Researcher: A loop tryptophan stands out at this site on a bacterial isochorismatase-like domain-containing protein. The target sequence is MGELQLDMNKTAVMAMDFQKAIVTGVSMAQERGVVRKAKVVLDAARKAGLPVVHVVLQFREGHPEVSPRNQMFSILKQMGMFVAGRDEAKIDESLGPLKGDIIVTRPRVSAFYNSDLSSILNARGVDTVVLMGISTNWVVEGTARHAADADYRVIVLEDCCAGITQEAHDASVANILSQIAEVSTSEVFLAALC

The starting nanobody, numbered sequentially rather than by an antibody scheme, is DVQLQESGGGLVQAGGSLRLSCAASGSYIHIDGMGWWRQAPGKEREFVARISRAGREYLADSVKGRFTISIDSAENTLALQMNRLKPEDTAVYYCFAFQYLLYWGQGTQVTVSS

Backbone model:
């Protein structure tokens, strides 16, 4: 019987990497219907007055943010991926952004690393983050680790997340997220808003 | 797991053409995150090409105008058409899939003789 208690004045909802290329490129996301579940969560969060933050992976033309020393991100630069303004980098239209939503650009795995996320959360007195996104084992886990290190209360809506594979998702939840976060569901979160 | 299988490599005279194919099997991956890389002896791997779902090609400067990349949606394969080959194009060509995990094929040798 997991009941989730939220401080509505200190909680933000983060939808991470629900971008067109990522949504279509991760079969688990399609199979689980994570975009549809995320839409229900975001609509309820907006109605309840919670800040909604969209986190996106994107780069300026020519990827000036990317070091050749970074193994993973240098691959994206060489492949010319996720340039801002291109269709592949855009948020799934069913999720927004809507008026009042906040967009944070992340140049690395964590939504906090070299972004304005901390400033936005601090300005709003946020100490609790509700995470959902693609993929579980990358942006979600990386952001959860950073948030936990920064003394945020971290809640992960597991049914609104998808890993690169089912195995990667399960391993991230079982081995990392369960240790540093409250792993919950969209249904439990929605009940907490009532 | 994802498995990637390249085919179509071989020996060709300078100025000739080859067509490489890459088939993906195993766990479901969309082709938008797939491409081609190559590695010449004693060199680092370098990006060659990828194609978006919308059909936009992304090619390395060294191959622009000579190579094209396409999707065969009926066979769920990527193809690399290599024209006007130069000895500098000699390398092992790897199909690559990216979703934060790195998946590589075994590679296919392309040798361009002068």
């Amino acid at each position: 019987m997991g009941e989730l208690q939220l401080d509505m004045n200190k909680t933000a909802v983060m939808a991470m990497d629900f971008q067109k290329a990522i949504v279509t490129g991760v079969s688990m996301a399609q199979e689980r219907g994570v975009v549809r579940k995320a839409k229900v969560v975001l609509d309820a969060a907006r109605k309840a007055g919670l800040p909604v933050v969209h986190v996106v992976l994107q780069f300026r033309e020519g990827h000036p943010e990317v070091s050749p020393r970074n193994q993973m991100f240098s691959i994206l630069k060489q492949m010319g991926m996720f340039v801002a303004g291109r269709d592949e980098a855009k948020i799934d239209e069913s999720l927004g952004p809507l008026k009042g939503d906040i967009i944070v650009t992340r140049p690395r795995v964590s939504a906090f690393y070299n972004s304005d996320l901390s400033s936005i959360l601090n300005a709003r007195g946020v100490d609790t983050v509700v995470l959902m996104g693609i993929s579980t084992n990358w942006v979600v886990e990386g952001t959860a680790r950073h948030a936990a290190d920064a003394d945020y209360r971290v809640i992960v809506l597991e049914d609104c997340c998808a890993g690169i594979t089912q195995e990667a998702h399960d391993a991230s939840v079982a081995n990392i997220l369960s240790q540093i976060a409250e792993v919950s569901t969209s249904e439990v979160f929605l009940a907490a808003l009532c | 797991d994802v498995q990637l299988q390249e085919s179509g490599g071989g020996l060709v005279q300078a100025g000739g053409s080859l067509r490489l194919s890459c088939a993906a099997s195993g766990s479901y991956i969309h082709i938008d995150g797939m491409g081609w890389w190559r590695q010449a002896p004693g060199k680092e791997r370098e990006f060659v090409a990828r194609i978006s779902r919308a059909g936009r090609e992304y090619l390395a400067d060294s191959v622009k105008g000579r190579f094209t990349i396409s999707i065969d949606s009926a066979e769920n394969t990527l193809a690399l058409q290599m024209n006007r080959l130069k000895p500098e194009d000699t390398a092992v060509y790897y199909c690559f899939a990216f979703q934060y995990l790195l998946y590589w094929g075994q590679g296919t040798q392309v040798t361009v003789s002068s």

Modeller: That is the target's Trp138, part of a site that also includes a greasy stretch from Ile75 to Phe82 and the charged Arg86, Asp87 and Glu88. Every structure and binding change here is computed, not measured.

Researcher: Does Arg50Tyr, in the binder's CDR2, improve or worsen binding?

Modeller: It is predicted to worsen it. Arg50 forms a salt bridge with target Glu88 and hydrogen-bonds to the backbone of Met79 and Gly80. Tyrosine cannot supply that charge, and the mutant has no reliable pose.

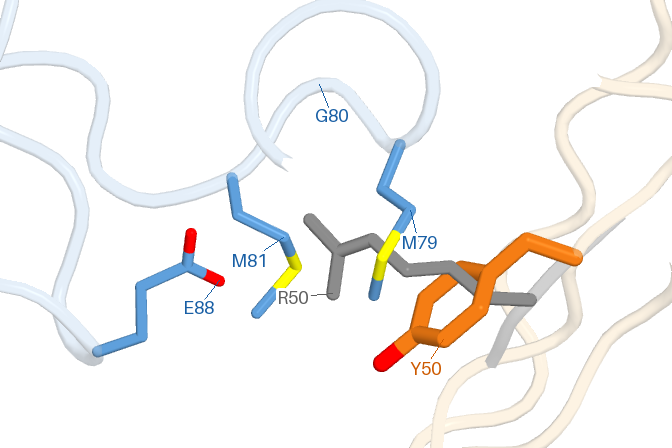
Arg50Tyr beside target Met79, Gly80, Met81 and Glu88, with the old side chain gray, the new one orange and the target's residues blue. Each close-up shows one of several predicted models, with close polar atoms joined by dashes; the text counts only contacts that most of the models share.

Researcher: With Tyr100Ile in CDR3, does the binder become less sticky?

Modeller: Yes, less sticky in the prediction. Tyr100 rests against target Trp138 and Ile164. A branched side chain may fit poorly there, though the mutant's placement is too uncertain to tell.

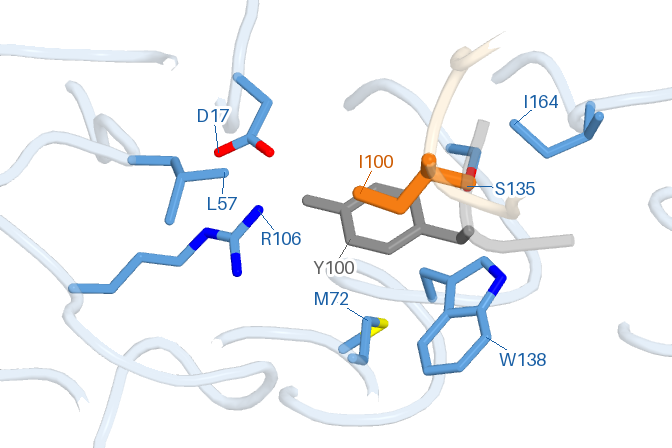
Tyr100Ile laid onto the parent's pose, near target Trp138 and Ile164.

Researcher: Is the mutant with Asp32Ile in CDR1, Arg53Ser in CDR2 and Tyr100Gly stronger or weaker than the parent sequence?

Modeller: Stronger, as modelled, so it becomes the parent sequence. Ile32, Ser53 and Gly100 only graze target Gly25, Ala21 and Trp138, respectively, and Gln99 loses its hydrogen bond to target Gly25. These contacts don't explain the gain, but the ring at 100 appears dispensable in this combination.

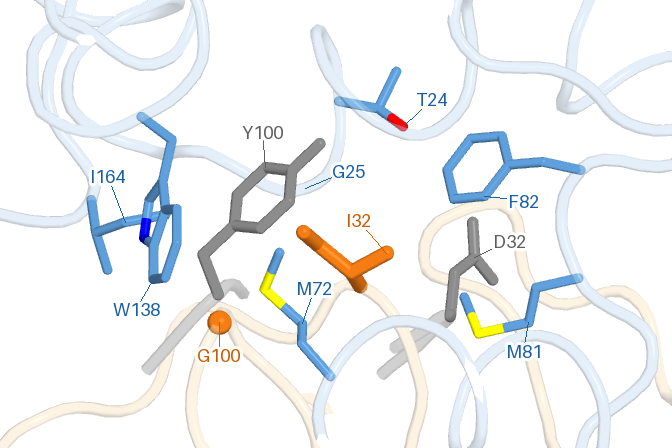
Tyr100Gly and Asp32Ile, with target Gly25, Met81, Trp138 and Ile164.

Researcher: What do Ile31Ser, Tyr58Ala and Gln99Trp together do to binding?

Modeller: They are predicted to worsen it, and no convincing pose emerges. In the parent, Ile31 has no lasting contact, Tyr58 lies against target Arg86 and Gln99 brushes target Ile164. Removing the ring at 58 or adding bulk at 99 could be responsible.

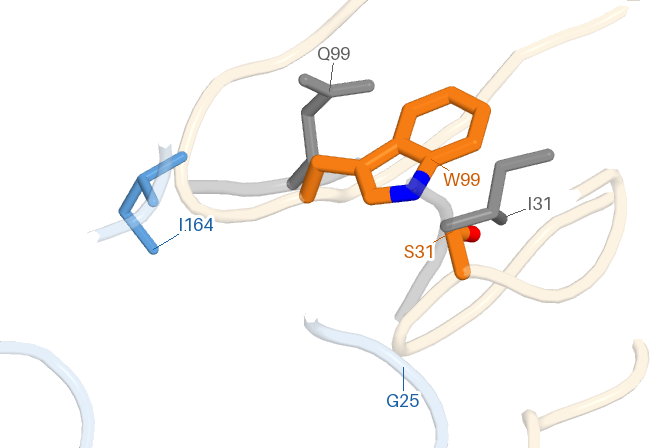
Gln99Trp and Ile31Ser, with target Gly25 and Ile164.

Researcher: Is the binder less sticky with Arg50Tyr, Ser52Gly and Leu102Arg?

Modeller: Yes, it is expected to be far less sticky, with no dependable pose. Besides losing Arg50's salt bridge, it puts a charge where Leu102 meets hydrophobic target Ile75. Ser52 only skims target Glu88. The individual costs can't be separated.

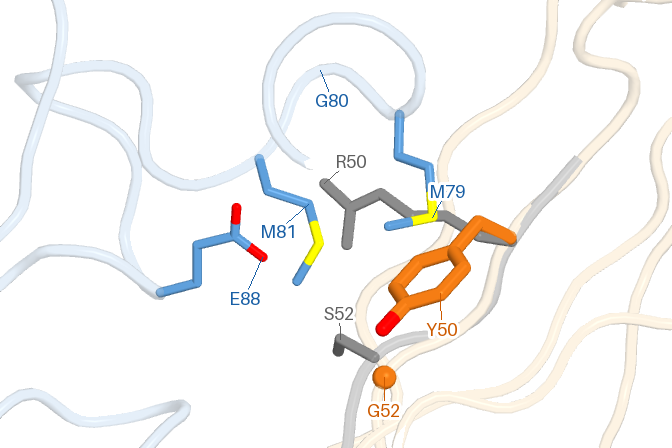
Arg50Tyr and Ser52Gly laid onto the parent's pose, near target Met79, Gly80, Met81 and Glu88.

Researcher: Is Arg50Thr stronger or weaker than the parent?

Modeller: Weaker by prediction, and its position on the target is unresolved. Threonine is polar but short and neutral. Taken with tyrosine, this suggests that target Glu88 and the nearby backbone call for arginine's reach and charge.

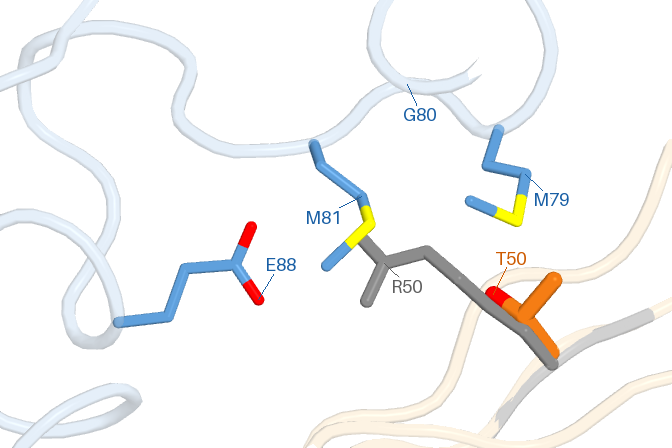
Arg50Thr laid onto the parent's pose, near target Met79, Gly80, Met81 and Glu88.

Researcher: Does Tyr58Phe improve or worsen binding?

Modeller: Neither; the prediction looks neutral, and Tyr58 stays. Both rings lie against target Arg86, so the hydroxyl seems to add little.

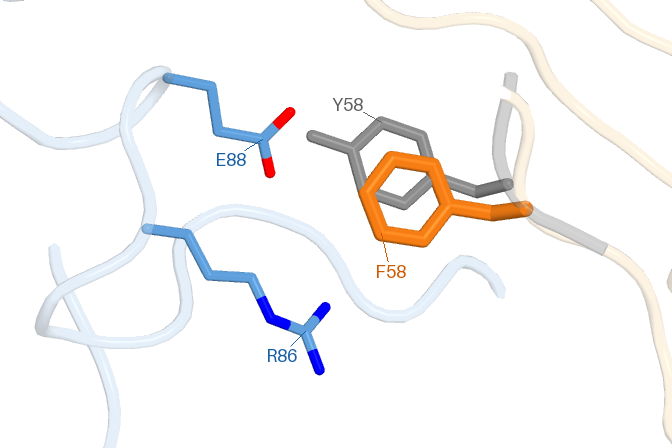
Tyr58Phe beside target Arg86 and Glu88.

Researcher: Does Ile31Ser alone make the binder less sticky?

Modeller: No, it is modelled as stickier and is carried forward. Ser31 lightly touches target Gly25, where isoleucine had no steady partner, and the binder's Phe96 picks up contact with target Ile75. A small shift in seating may explain it. The earlier mutant containing Ser31 therefore probably suffered from its other substitutions.

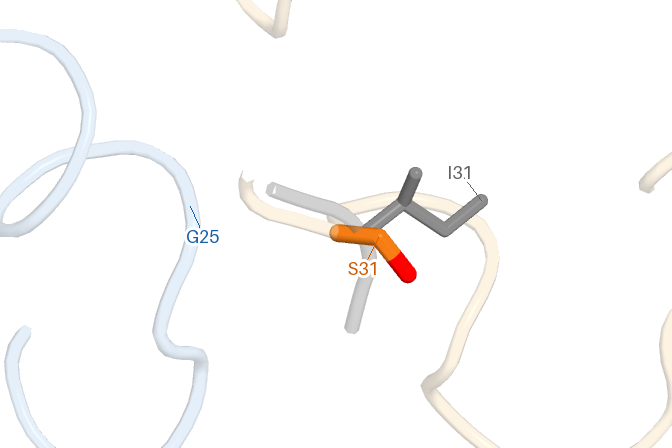
Ile31Ser beside target Gly25.

Researcher: Is the mutant with Ser31Thr, Phe98Ile and Leu102Ile stronger or weaker?

Modeller: It is computed to be weaker. Thr31 drifts off target Gly25, residue 98 trades target Leu76 for Met79 and Met81, and Ile102 still meets target Ile75. Phe96 loses target Ile75, and Gly100 loses a backbone hydrogen bond to target Trp138. All three new side chains branch close to the backbone, which might unsettle the loops.

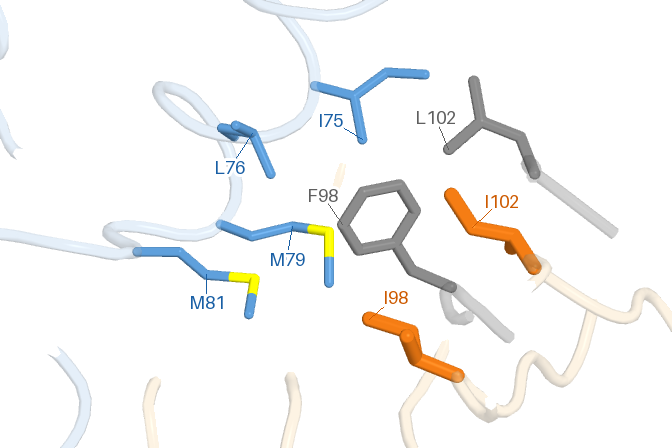
Phe98Ile and Leu102Ile, with target Ile75, Leu76, Met79 and Met81.

Researcher: Does Ser52Arg improve or worsen binding?

Modeller: It is predicted to worsen it greatly, leaving no trustworthy pose. Ser52 sits at the edge of target Glu88, but a nearby acid doesn't guarantee a salt bridge. Arginine may be too bulky, or be repelled by the binder's Arg50 and the target's Arg86.

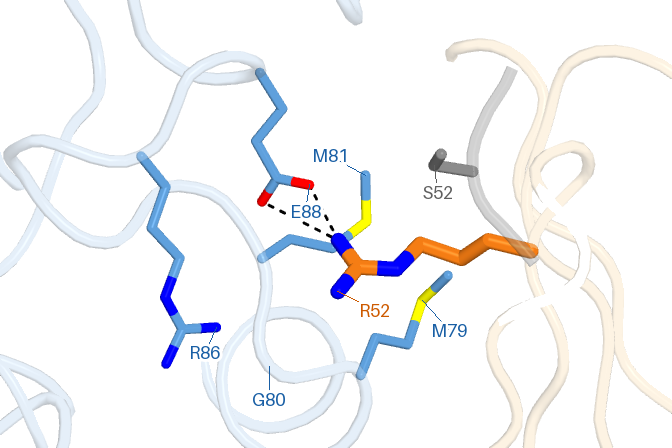
Ser52Arg near target Met81, Arg86 and Glu88.

Researcher: With Ser31Phe, Ala54Leu and Phe98Trp, is the binder less sticky?

Modeller: No, it is predicted to be far stickier, and this becomes the parent sequence. Ala54 had no steady contact, whereas Leu54 nestles among target Lys20, Ala21, Thr24, Asp87 and Glu88. Trp98 keeps target Leu76 and adds Met81, while Phe31 forms a backbone-to-backbone hydrogen bond with target Gly25.

The binder's Ser53 also gains a hydrogen bond to the backbone of target Ala21, and Arg56 a salt bridge with target Asp87, although Arg50 and Phe96 shed some packing. Fuller coverage of the site probably helps, but no substitution can take sole credit.

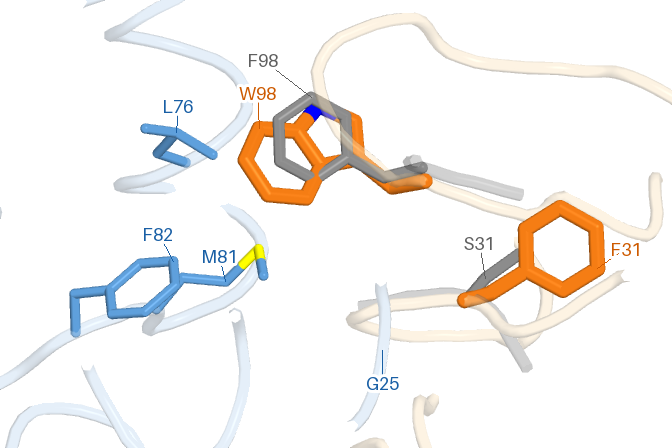
Phe98Trp and Ser31Phe, with target Gly25, Leu76, Met81 and Phe82.

Researcher: Is Leu102Met stronger or weaker than that parent?

Modeller: Stronger in the prediction, so it is kept. The contact moves from target Ile75 to Met79. Methionine's flexible, unbranched chain may settle more easily against this hydrophobic helix.

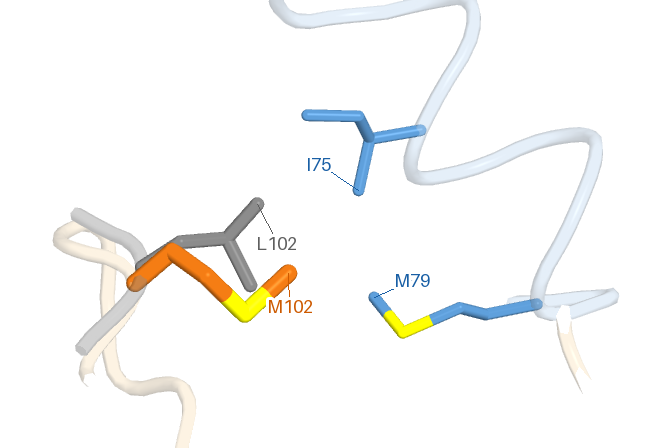
Leu102Met beside target Ile75 and Met79.

Researcher: Do His30Asp, Gly33Asp and Leu101Arg improve or worsen binding?

Modeller: They worsen predicted binding sharply. His30 lies on target Gly25 and Ser27, with a backbone hydrogen bond to the latter, and Asp30 keeps none of this. Asp33 brings negative charge near target Glu88, and Ile32 loses target Ile22 and Val26. Arg101 still reaches target Ile164, so the damage plausibly centres on CDR1.

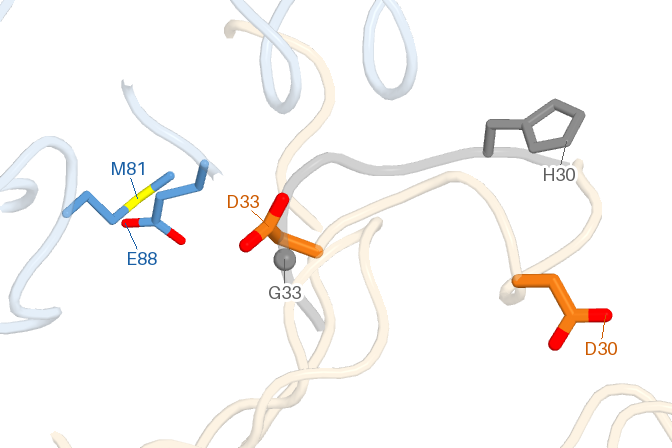
His30Asp and Gly33Asp, with the parent laid onto the mutant's pose, near target Met81 and Glu88.

Researcher: Do Tyr28Phe, Trp98Tyr and Gln99Asn make it less sticky?

Modeller: No, it is modelled as about equally sticky, and the parent stays. Phe28 keeps target Ser27 but loses Thr165 and the hydrogen bond to Gln166's backbone. The shorter Asn99 loses a hydrogen bond to target Ile164. Tyr98 swaps target Phe82 for Met79, and Met102 gains target Ile75. Either the new packing compensates or those bonds matter little.

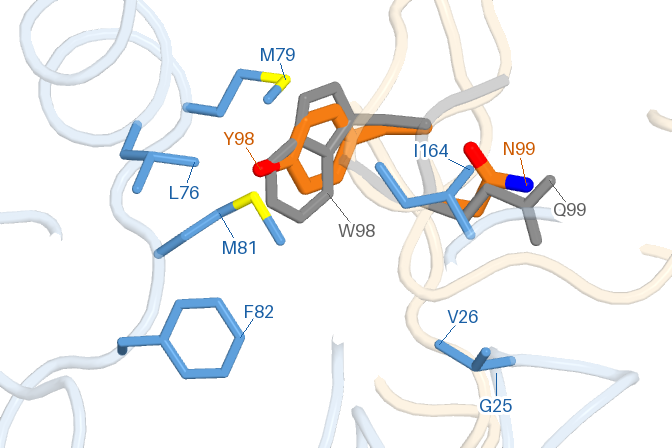
Trp98Tyr and Gln99Asn, with target Leu76, Met79, Met81, Phe82 and Ile164.

Researcher: Is the mutant with Tyr28Ser, Arg50Gly and Leu54Phe stronger or weaker?

Modeller: Far weaker, as computed. Ser28 has no steady contact, Gly50 gives up arginine's salt bridge and hydrogen bonds, and Phe54 retains only target Lys20 and Asp87. His30 and Phe31 lose their backbone hydrogen bonds too. Given the single substitutions at 50, losing arginine is a likely contributor.

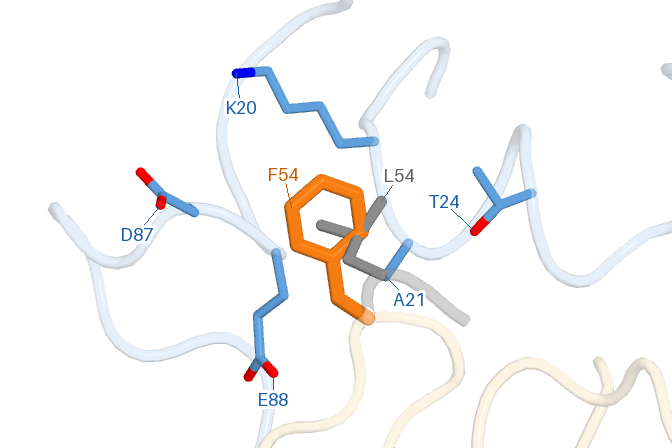
Leu54Phe among target Lys20, Ala21, Thr24, Asp87 and Glu88.

Researcher: Which design is best overall?

Modeller: The one carrying Ile31Phe, Asp32Ile, Arg53Ser, Ala54Leu, Phe98Trp, Tyr100Gly and Leu102Met. It is predicted to bind far better than the start, with a confidently modelled interface: DVQLQESGGGLVQAGGSLRLSCAASGSYIHFIGMGWWRQAPGKEREFVARISSLGREYLADSVKGRFTISIDSAENTLALQMNRLKPEDTAVYYCFAWQGLMYWGQGTQVTVSS

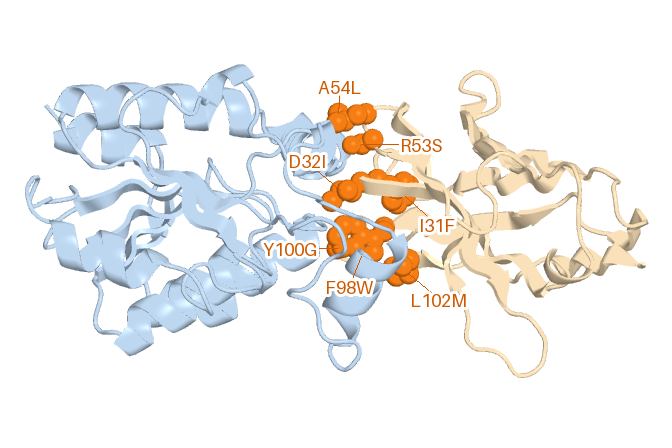
The whole final complex, target pale blue and binder pale orange, with side chains that differ from the start as orange spheres.

Researcher: What does this target want from a binder?

Modeller: The predictions favor arginine at binder position 50, pairing with target Glu88 and the backbone of Met79 and Gly80. They favor hydrophobic cover for the target's Leu76 to Phe82 stretch, with an aromatic at 98 and methionine at 102, alongside Trp37, Phe47 and Phe96, which stay unchanged throughout. Either tyrosine or phenylalanine at 58 suits target Arg86.

With support only from combined substitutions, they also favor serine at 53, leucine at 54, glycine at 100, and a CDR1 whose Tyr28, His30, Phe31 and Ile32 lie along target Gly25 to Ser27. They disfavor replacing Arg50, putting arginine at 52 or isoleucine at 100 and, less certainly, placing acids at 30 and 33.